The target was an ArsR family transcriptional regulator from Staphylococcaceae, a member of a group of DNA-binding proteins.

Target sequence: MEIKTCDIESVDADKVSRVKESMDADAVGKVAAIFKALGEVNRTRIVKALSLEESLCVCDIATIIDATIATTSHHLRSLHGQGIIKSRKEGKMVYYSLDDDHIRQIVSMAFLHQEELTDHDE

Its site spanned a helical face, running from Ile69 to Arg77, and neighboring strands and loops bearing Lys89, Lys92 and Val94. The binder was a 67-residue miniprotein that began without a confident pose.

Starting binder: SDDDDDDDDDEKYDKAAAALKKLAKENGLSDDDEYIAQLLMALEEAGIDFEKPPEDVLLAIYKQVVN

Computed backbone of the complex, before any changes:
């Protein structure tokens, strides 16, 4: 009698092998880092604000998310380090924006999806 | 109990900002929030301890931030 563990019986070995061979491990790691950076409430608030305005300075962002300049600066550095936002210096001011339109679309879709979940009972 | 509080991270940065503002004033430098924000980001990127940055390193980074 051939009794397999859950992972053996739940797995189509040929299908799994094809997916693994097609997996871009480097890209997966970079995408996971994006979701990890977005997995914090203040950073989510920041990227939402930047999806609504072309660019914002640190003081505007801090006011919008109701946080201190210091906390806001830390979150901006984290998002910038992951390539989620970009910066532009004009004199003493630094302006932040979403890195590209794909990040804007990801943020927009996440909020749309969450809205659909709250309307699910209808 | 002490290990469960993520709010300590926010307090850390607030204390650092206050200390940097004080240090900037003591050296005759602006404590404008925009400059302090940029200074905090530069120190964090460099891995420098916010509470104990060497004063000459801080002043050098501050001058780069202003420019």
């Amino acid at each position: 009698m051939e009794i397999k563990t859950c992972d053996i019986e739940s797995v189509d070995a040929d299908k799994v092998s094809r997916v693994k061979e097609s997996m871009d491990a480097d890209a997966v790691g970079k995408v996971a880092a994006i979701f990890k950076a977005l997995g914090e409430v203040n950073r989510t608030r920041i990227v939402k604000a930047l999806s609504l305005e072309e660019s914002l300075c640190v003081c505007d962002i801090a006011t919008i998310i109701d946080a201190t300049i210091a906390t806001t600066s830390h979150h901006l550095r984290s998002l910038h380090g992951q390539g989620i936002i970009k910066s532009r210096k004009e004199g003493k001011m630094v302006y932040y924006s979403l890195d590209d339109d794909h990040i804007r679309q990801i943020v927009s879709m996440a909020f749309l999806h969450q809205e659909e979940l709250t309307d699910h009972d209808e | 109990s002490d290990d469960d509080d993520d709010d300590d991270d926010d307090e850390k940065y607030d204390k650092a900002a206050a200390a940097l503002k004080k240090l900037a004033k003591e050296n005759g430098l602006s404590d404008d929030d925009e400059y302090i924000a940029q200074l905090l980001m530069a120190l964090e990127e460099a891995g420098i301890d916010f509470e104990k940055p060497p004063e000459d390193v801080l002043l050098a980074i501050y001058k780069q931030v202003v420019n």

All structures and outcomes described here were computed, and none was measured. Each step mutated the incumbent, the best binder so far, and was judged against it.

The first step changed Glu45 to Trp in the binder's second helix, and was predicted to reduce affinity. Neither version docked convincingly, so contacts could not explain the difference. The starting binder remained the incumbent.

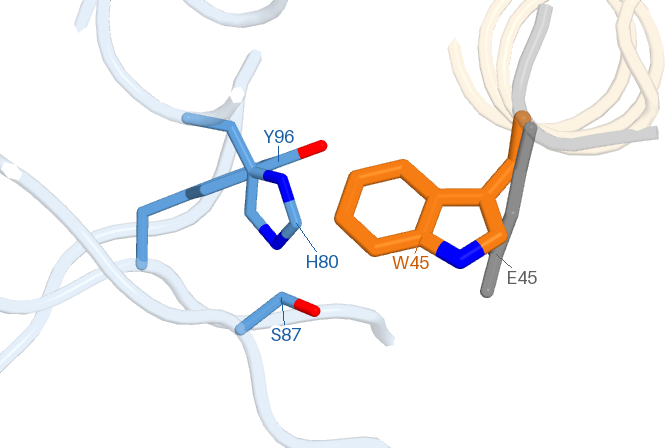
Glu45 to Trp near target His80, Ser87 and Tyr96, with the old binder laid onto the new pose, the old side chain gray, the new one orange and target residues blue. Dashes in these pictures mark polar contacts in a single prediction; the text counts only contacts that most of the models share.

Asp10 to Thr, in the first helix, came with Ala46 to Lys, in the second. The predicted result was an improvement. Thr10 grazed the target's Thr71, while Lys46 found no lasting partner. Both mutations made a very acidic binder less negative, which may have helped, and both were kept.

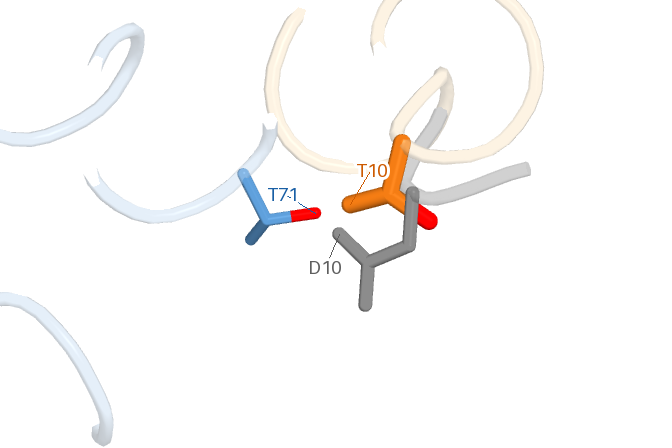
Asp10 to Thr beside target Thr71.

Following Asp9 to Met and Asp14 to Glu, both in the first helix, the binder was predicted to bind more tightly. Met9 lay against the target's His74, where aspartate had made no steady contact. The longer Glu14 kept the hydrogen bond to target Thr68, added one to Thr71 and reached Ala70. Elsewhere, binder Asp6 engaged target Arg43 and His74. This variant became the incumbent.

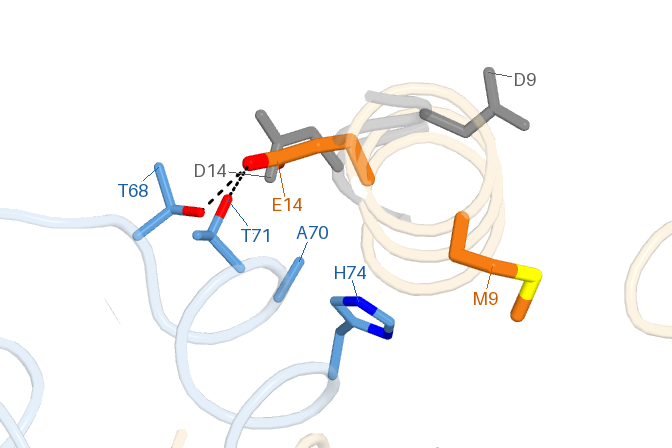
Asp14 to Glu and Asp9 to Met with target Thr68, Ala70, Thr71 and His74.

Taken together, Thr10 to Ile and the loop mutation Ser30 to Asp appeared to favor binding in the model. Isoleucine touched the target's His74 as well as Thr71, plausibly improving nonpolar coverage, although binder Glu14 lost its bond to Thr71. Position 30 had no steady contact in either form. Both mutations were carried forward.

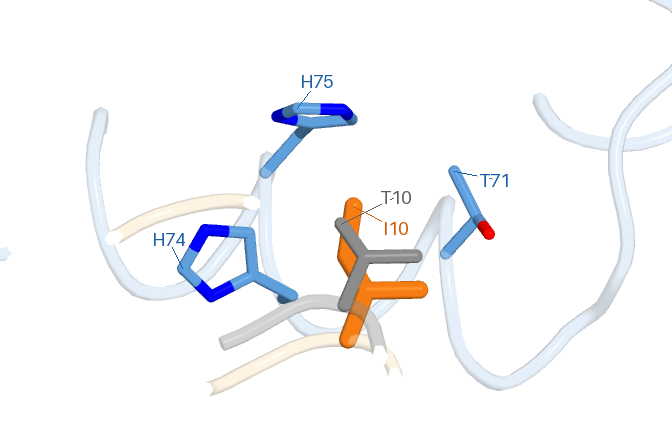
Thr10 to Ile with target Thr71, His74 and His75.

Glu44 to Ala, in the second helix, was an affinity-enhancing change by prediction. Both residues rested against the target's Arg77, and the glutamate had formed no salt bridge there. A shorter side chain may have let the helix settle differently: binder Ile36 and Leu40 gained contact with target Ile69 and Ser73, while binder Met41 left Ser73 and Tyr96. Alanine was retained.

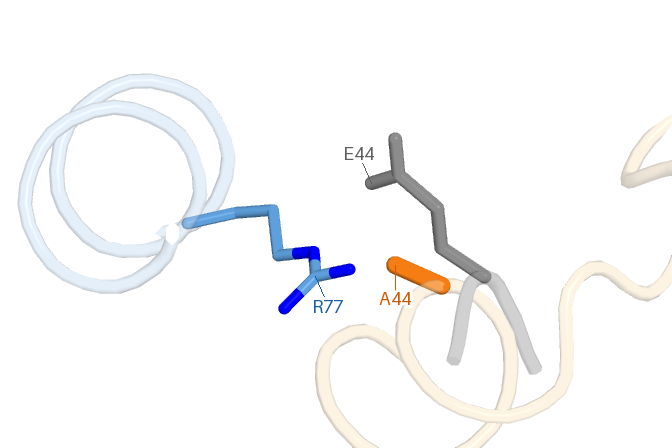
Glu44 to Ala beside target Arg77.

For Ile10 to Tyr, the computed outcome was a large setback. The ring added the target's His75 to the contacts with Thr71 and His74. However, binder Asp6 lost its hydrogen bond to His74 and came near the like-charged target Glu40, suggesting that the extra bulk disturbed the first helix. Isoleucine stayed.

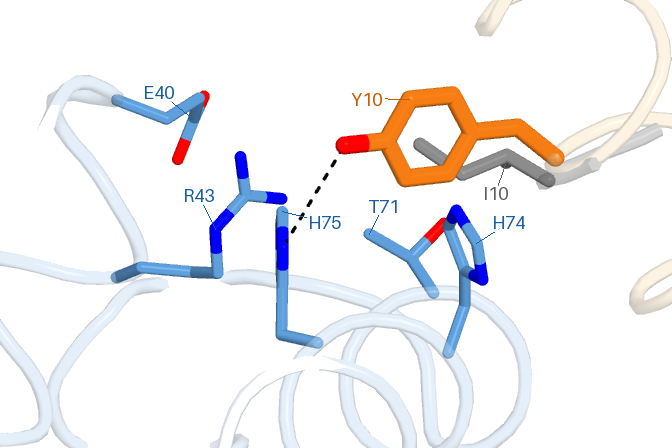
Ile10 to Tyr with target Glu40, Arg43, Thr71, His74 and His75.

Following Glu14 to Thr, Gln38 to Phe and Asn67 to Asp, predicted binding was much weaker. The short Thr14 lost the hydrogen bond to the target's Thr68. Phe38, in the second helix, touched target Lys89 and Val94 but could not replace glutamine's bond to the Lys92 backbone. The terminal Asp67 gave up a faint contact with Lys89. The causes could not be separated, and all three mutations were discarded.

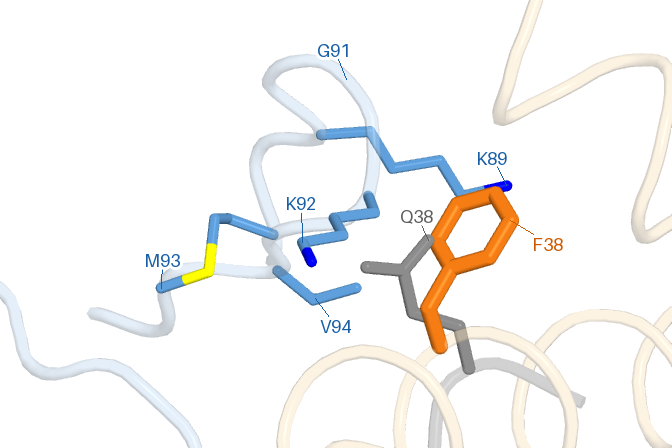
Gln38 to Phe with target Lys89, Lys92 and Val94.

As a set, Asp32 to Ser in the loop and Leu39 to Ala and Ala44 to Asp in the second helix were predicted to favor binding. Ser32 surrendered a salt bridge with the target's Lys92, and position 39 remained out of contact. Asp44 placed a negative charge beside target Arg77, a plausible attraction even without a salt bridge, and binder Met41 settled against target Leu76 and Tyr96. This became the incumbent.

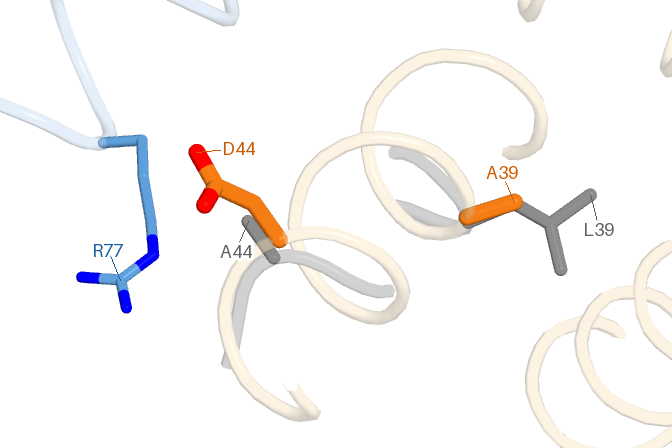
Ala44 to Asp and Leu39 to Ala, shown with target Arg77.

Ala37 to Met with Gln38 to Met was modelled as strongly affinity-reducing. Met37, in the second helix, touched the target's Val58 just as alanine had. Met38 stayed near target Lys89 and Val94 but, lacking an amide, lost the hydrogen bonds to Lys89 and the Lys92 backbone. Binder Glu14 also left target Thr68. The pair was rejected.

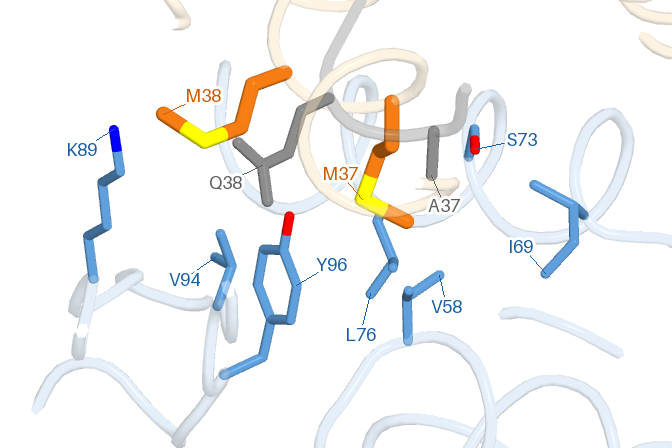
Ala37 to Met and Gln38 to Met with target Val58, Lys89 and Val94.

The prediction for Glu34 to Leu with Glu45 to Arg, both in the second helix, was a large setback. Glu34 had lain along the target's Lys92 and Met93 and accepted a hydrogen bond from the Val94 backbone. Leucine touched Cys59 and Met93 but could accept no such bond. Arg45 lost a faint contact with target Arg77. Neither was kept.

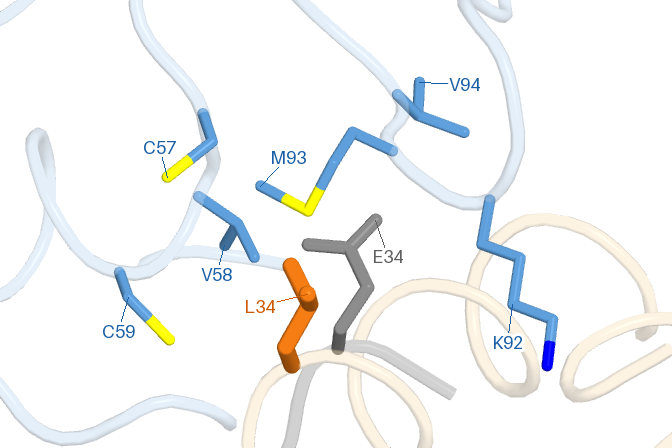
Glu34 to Leu with target Cys59, Lys92, Met93 and Val94.

Following Glu14 to Leu, Ala37 to Leu and Gln38 to Thr, the binder was expected to bind far less tightly. The pose shifted, and Leu37 exchanged the target's Val58 for Ser73, Leu76, Arg77 and Tyr96. That broader packing apparently could not offset the hydrogen bonds lost at binder positions 14 and 38. The incumbent stood.

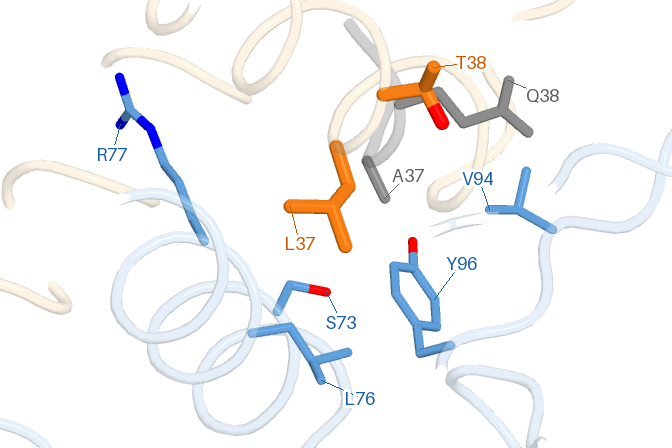
Ala37 to Leu and Gln38 to Thr with target Ser73, Leu76, Arg77, Val94 and Tyr96, the old binder laid onto the new pose.

Together, Asp33 to Asn and Glu34 to Gln appeared to disfavor binding in the calculation. Asn33, early in the second helix, kept the contact with the target's Ile69. Gln34 held only Met93, losing Lys92 and the Val94 backbone bond. Shape had hardly changed, so the lost charge may have mattered. Both acids were retained.

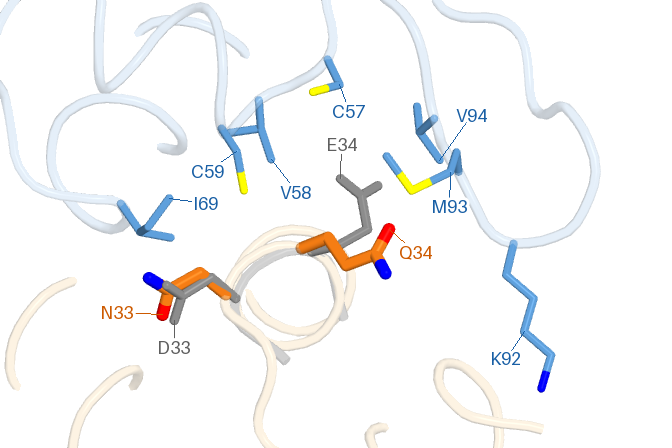
Glu34 to Gln and Asp33 to Asn with target Ile69, Lys92, Met93 and Val94.

Met9 to Asp with Asp33 to Thr was predicted to be affinity-reducing. Asp9 still touched the target's His74, and Thr33 added Cys59 to Ile69. The contacts explained little, though aspartate offered the histidine ring less nonpolar surface than methionine. The pair was dropped.

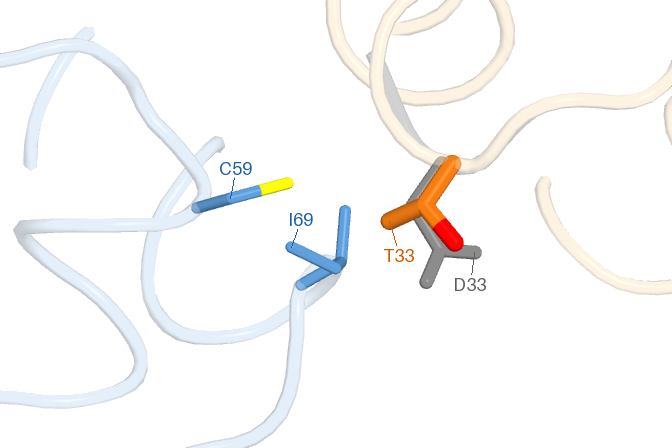
Asp33 to Thr with target Cys59 and Ile69.

Asp44 to Asn was a computed setback. Asparagine gained a hydrogen bond to the target's Arg77, but binder Gln38 lost its bond to target Lys89, and binder Met41 left target Leu76 and Tyr96. With size nearly constant, the result suggested that charge helped a short side chain here, although the longer glutamate had fared worse than alanine. Aspartate stayed.

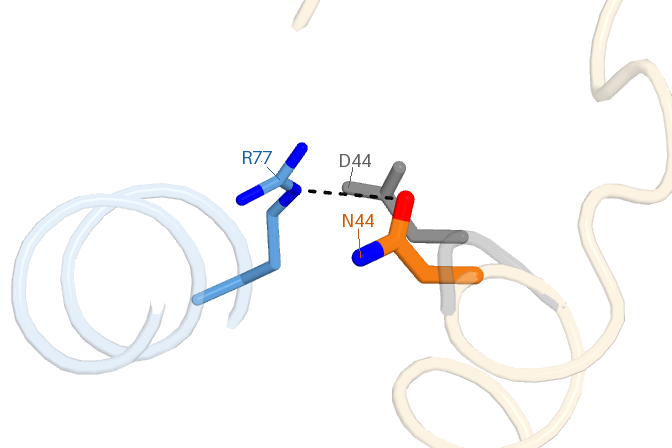
Asp44 to Asn beside target Arg77.

Following Ser32 to Glu and Gln38 to Tyr, much weaker binding was predicted. Glu32 made no lasting contact, whereas serine had brushed the target's Lys92. Tyr38, like phenylalanine earlier, lay against target Lys89 and Val94 without glutamine's hydrogen bonds, and binder Glu34 moved from the Val94 backbone to that of target Cys59. The variant was set aside.

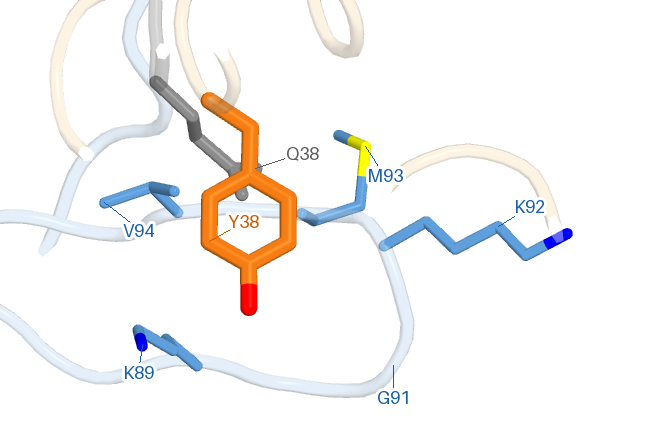
Gln38 to Tyr with target Lys89, Lys92 and Val94.

As a pair, Asp33 to Trp and Tyr35 to Gln appeared binding-neutral in the model. Tryptophan touched the target's Ile69 as aspartate had, suggesting room for bulk. Gln35, also in the second helix, traded packing against target Lys92 for a bond to its backbone, while binder Gln38 lost its bond to target Lys89. The incumbent was unchanged.

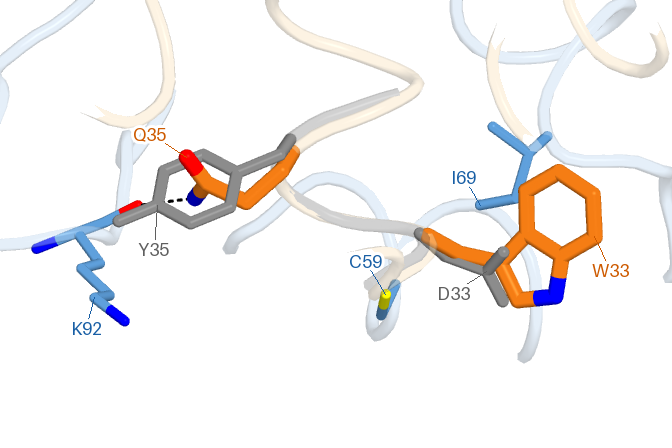
Asp33 to Trp and Tyr35 to Gln with target Cys59, Ile69 and Lys92.

Ala37 to Asp with Glu45 to Ala was predicted to be affinity-neutral. Asp37 kept the target's Val58 and added hydrogen bonds to Ser73 and Tyr96 and a salt bridge with Arg77, while Ala45 fell out of contact. The gains may have been cancelled as binder Glu34 lost its Val94 backbone bond and binder Met41 left target Leu76 and Tyr96. Neither mutation was adopted.

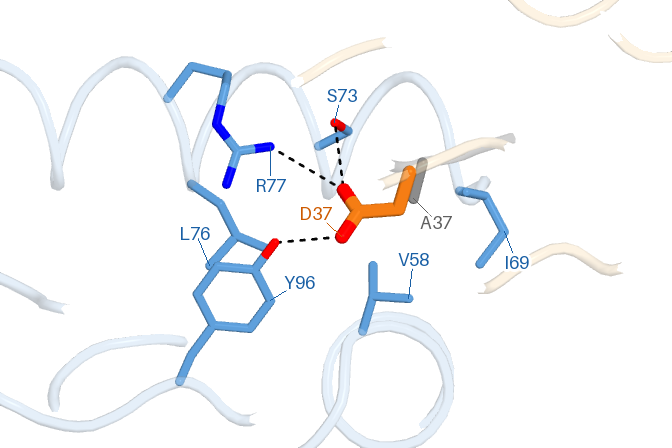
Ala37 to Asp with target Val58, Ser73, Arg77 and Tyr96.

For Glu34 to Val, the predicted result was a large setback. Like leucine, valine touched the target's Cys59 and Met93 but lost Lys92 and the Val94 backbone bond, and binder Gln38 again released target Lys89. This lone mutation showed the model's dependence on Glu34, probably for both its reach and its carboxylate. Glutamate was retained.

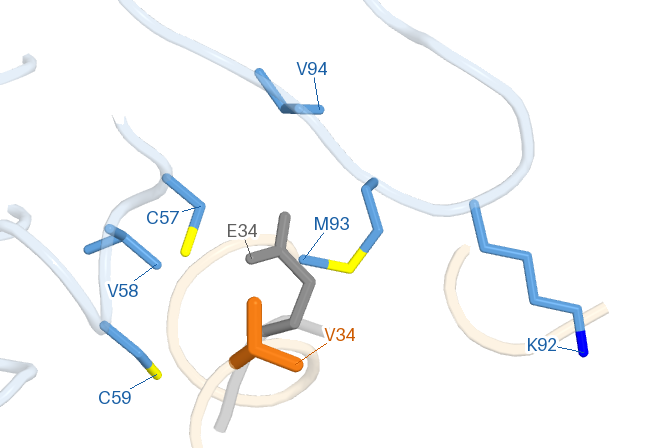
Glu34 to Val with target Cys59, Lys92, Met93 and Val94.

The best binder overall was therefore the incumbent from the eighth step, with a confident modelled interface and far better predicted binding than the start. It carried Met9, Ile10, Glu14, Asp30, Ser32, Ala39, Asp44 and Lys46.

Final binder: SDDDDDDDMIEKYEKAAAALKKLAKENGLDDSDEYIAQALMALDEKGIDFEKPPEDVLLAIYKQVVN

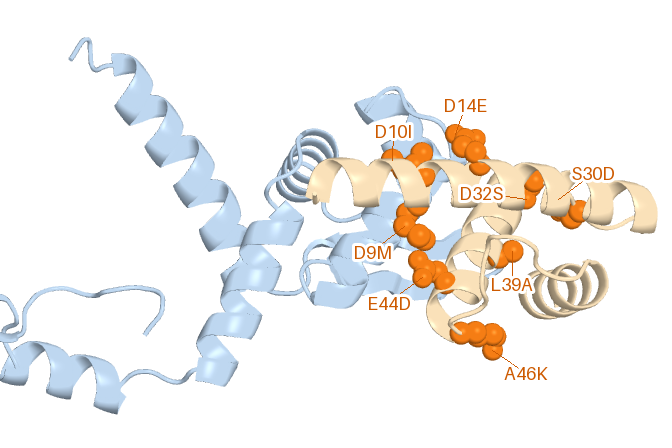
The final complex, with the target pale blue, the binder pale orange and side chains that differ from the start as orange spheres.

Against the target's helical face, the predictions favored nonpolar packing of moderate size, with binder Met9 and Ile10 at target His74 and Thr71, alongside binder Tyr13. Acids bordered this patch: binder Glu14 reached target Thr68, while binder Asp2 and Asp6 paired with target Lys36 and Arg43. In the binder's second helix, Met41 covered target Ser73, Leu76 and Tyr96, and a short acid at position 44 suited target Arg77.

Along the target's strands, the predictions favored polar side chains able to bond to backbone: binder Glu34 to Val94 and binder Gln38 to Lys92, whose side chain also paired with binder Asp30. The evidence was firmest for Glu34, since Gln38 was only replaced alongside other mutations. Binder positions 33, 35 and 37 tolerated some substitutions without predicted gain. The changes to avoid were a bulky ring at position 10, loss of the acid at 34 or 44, and probably any loss of hydrogen bonding at 14 or 38.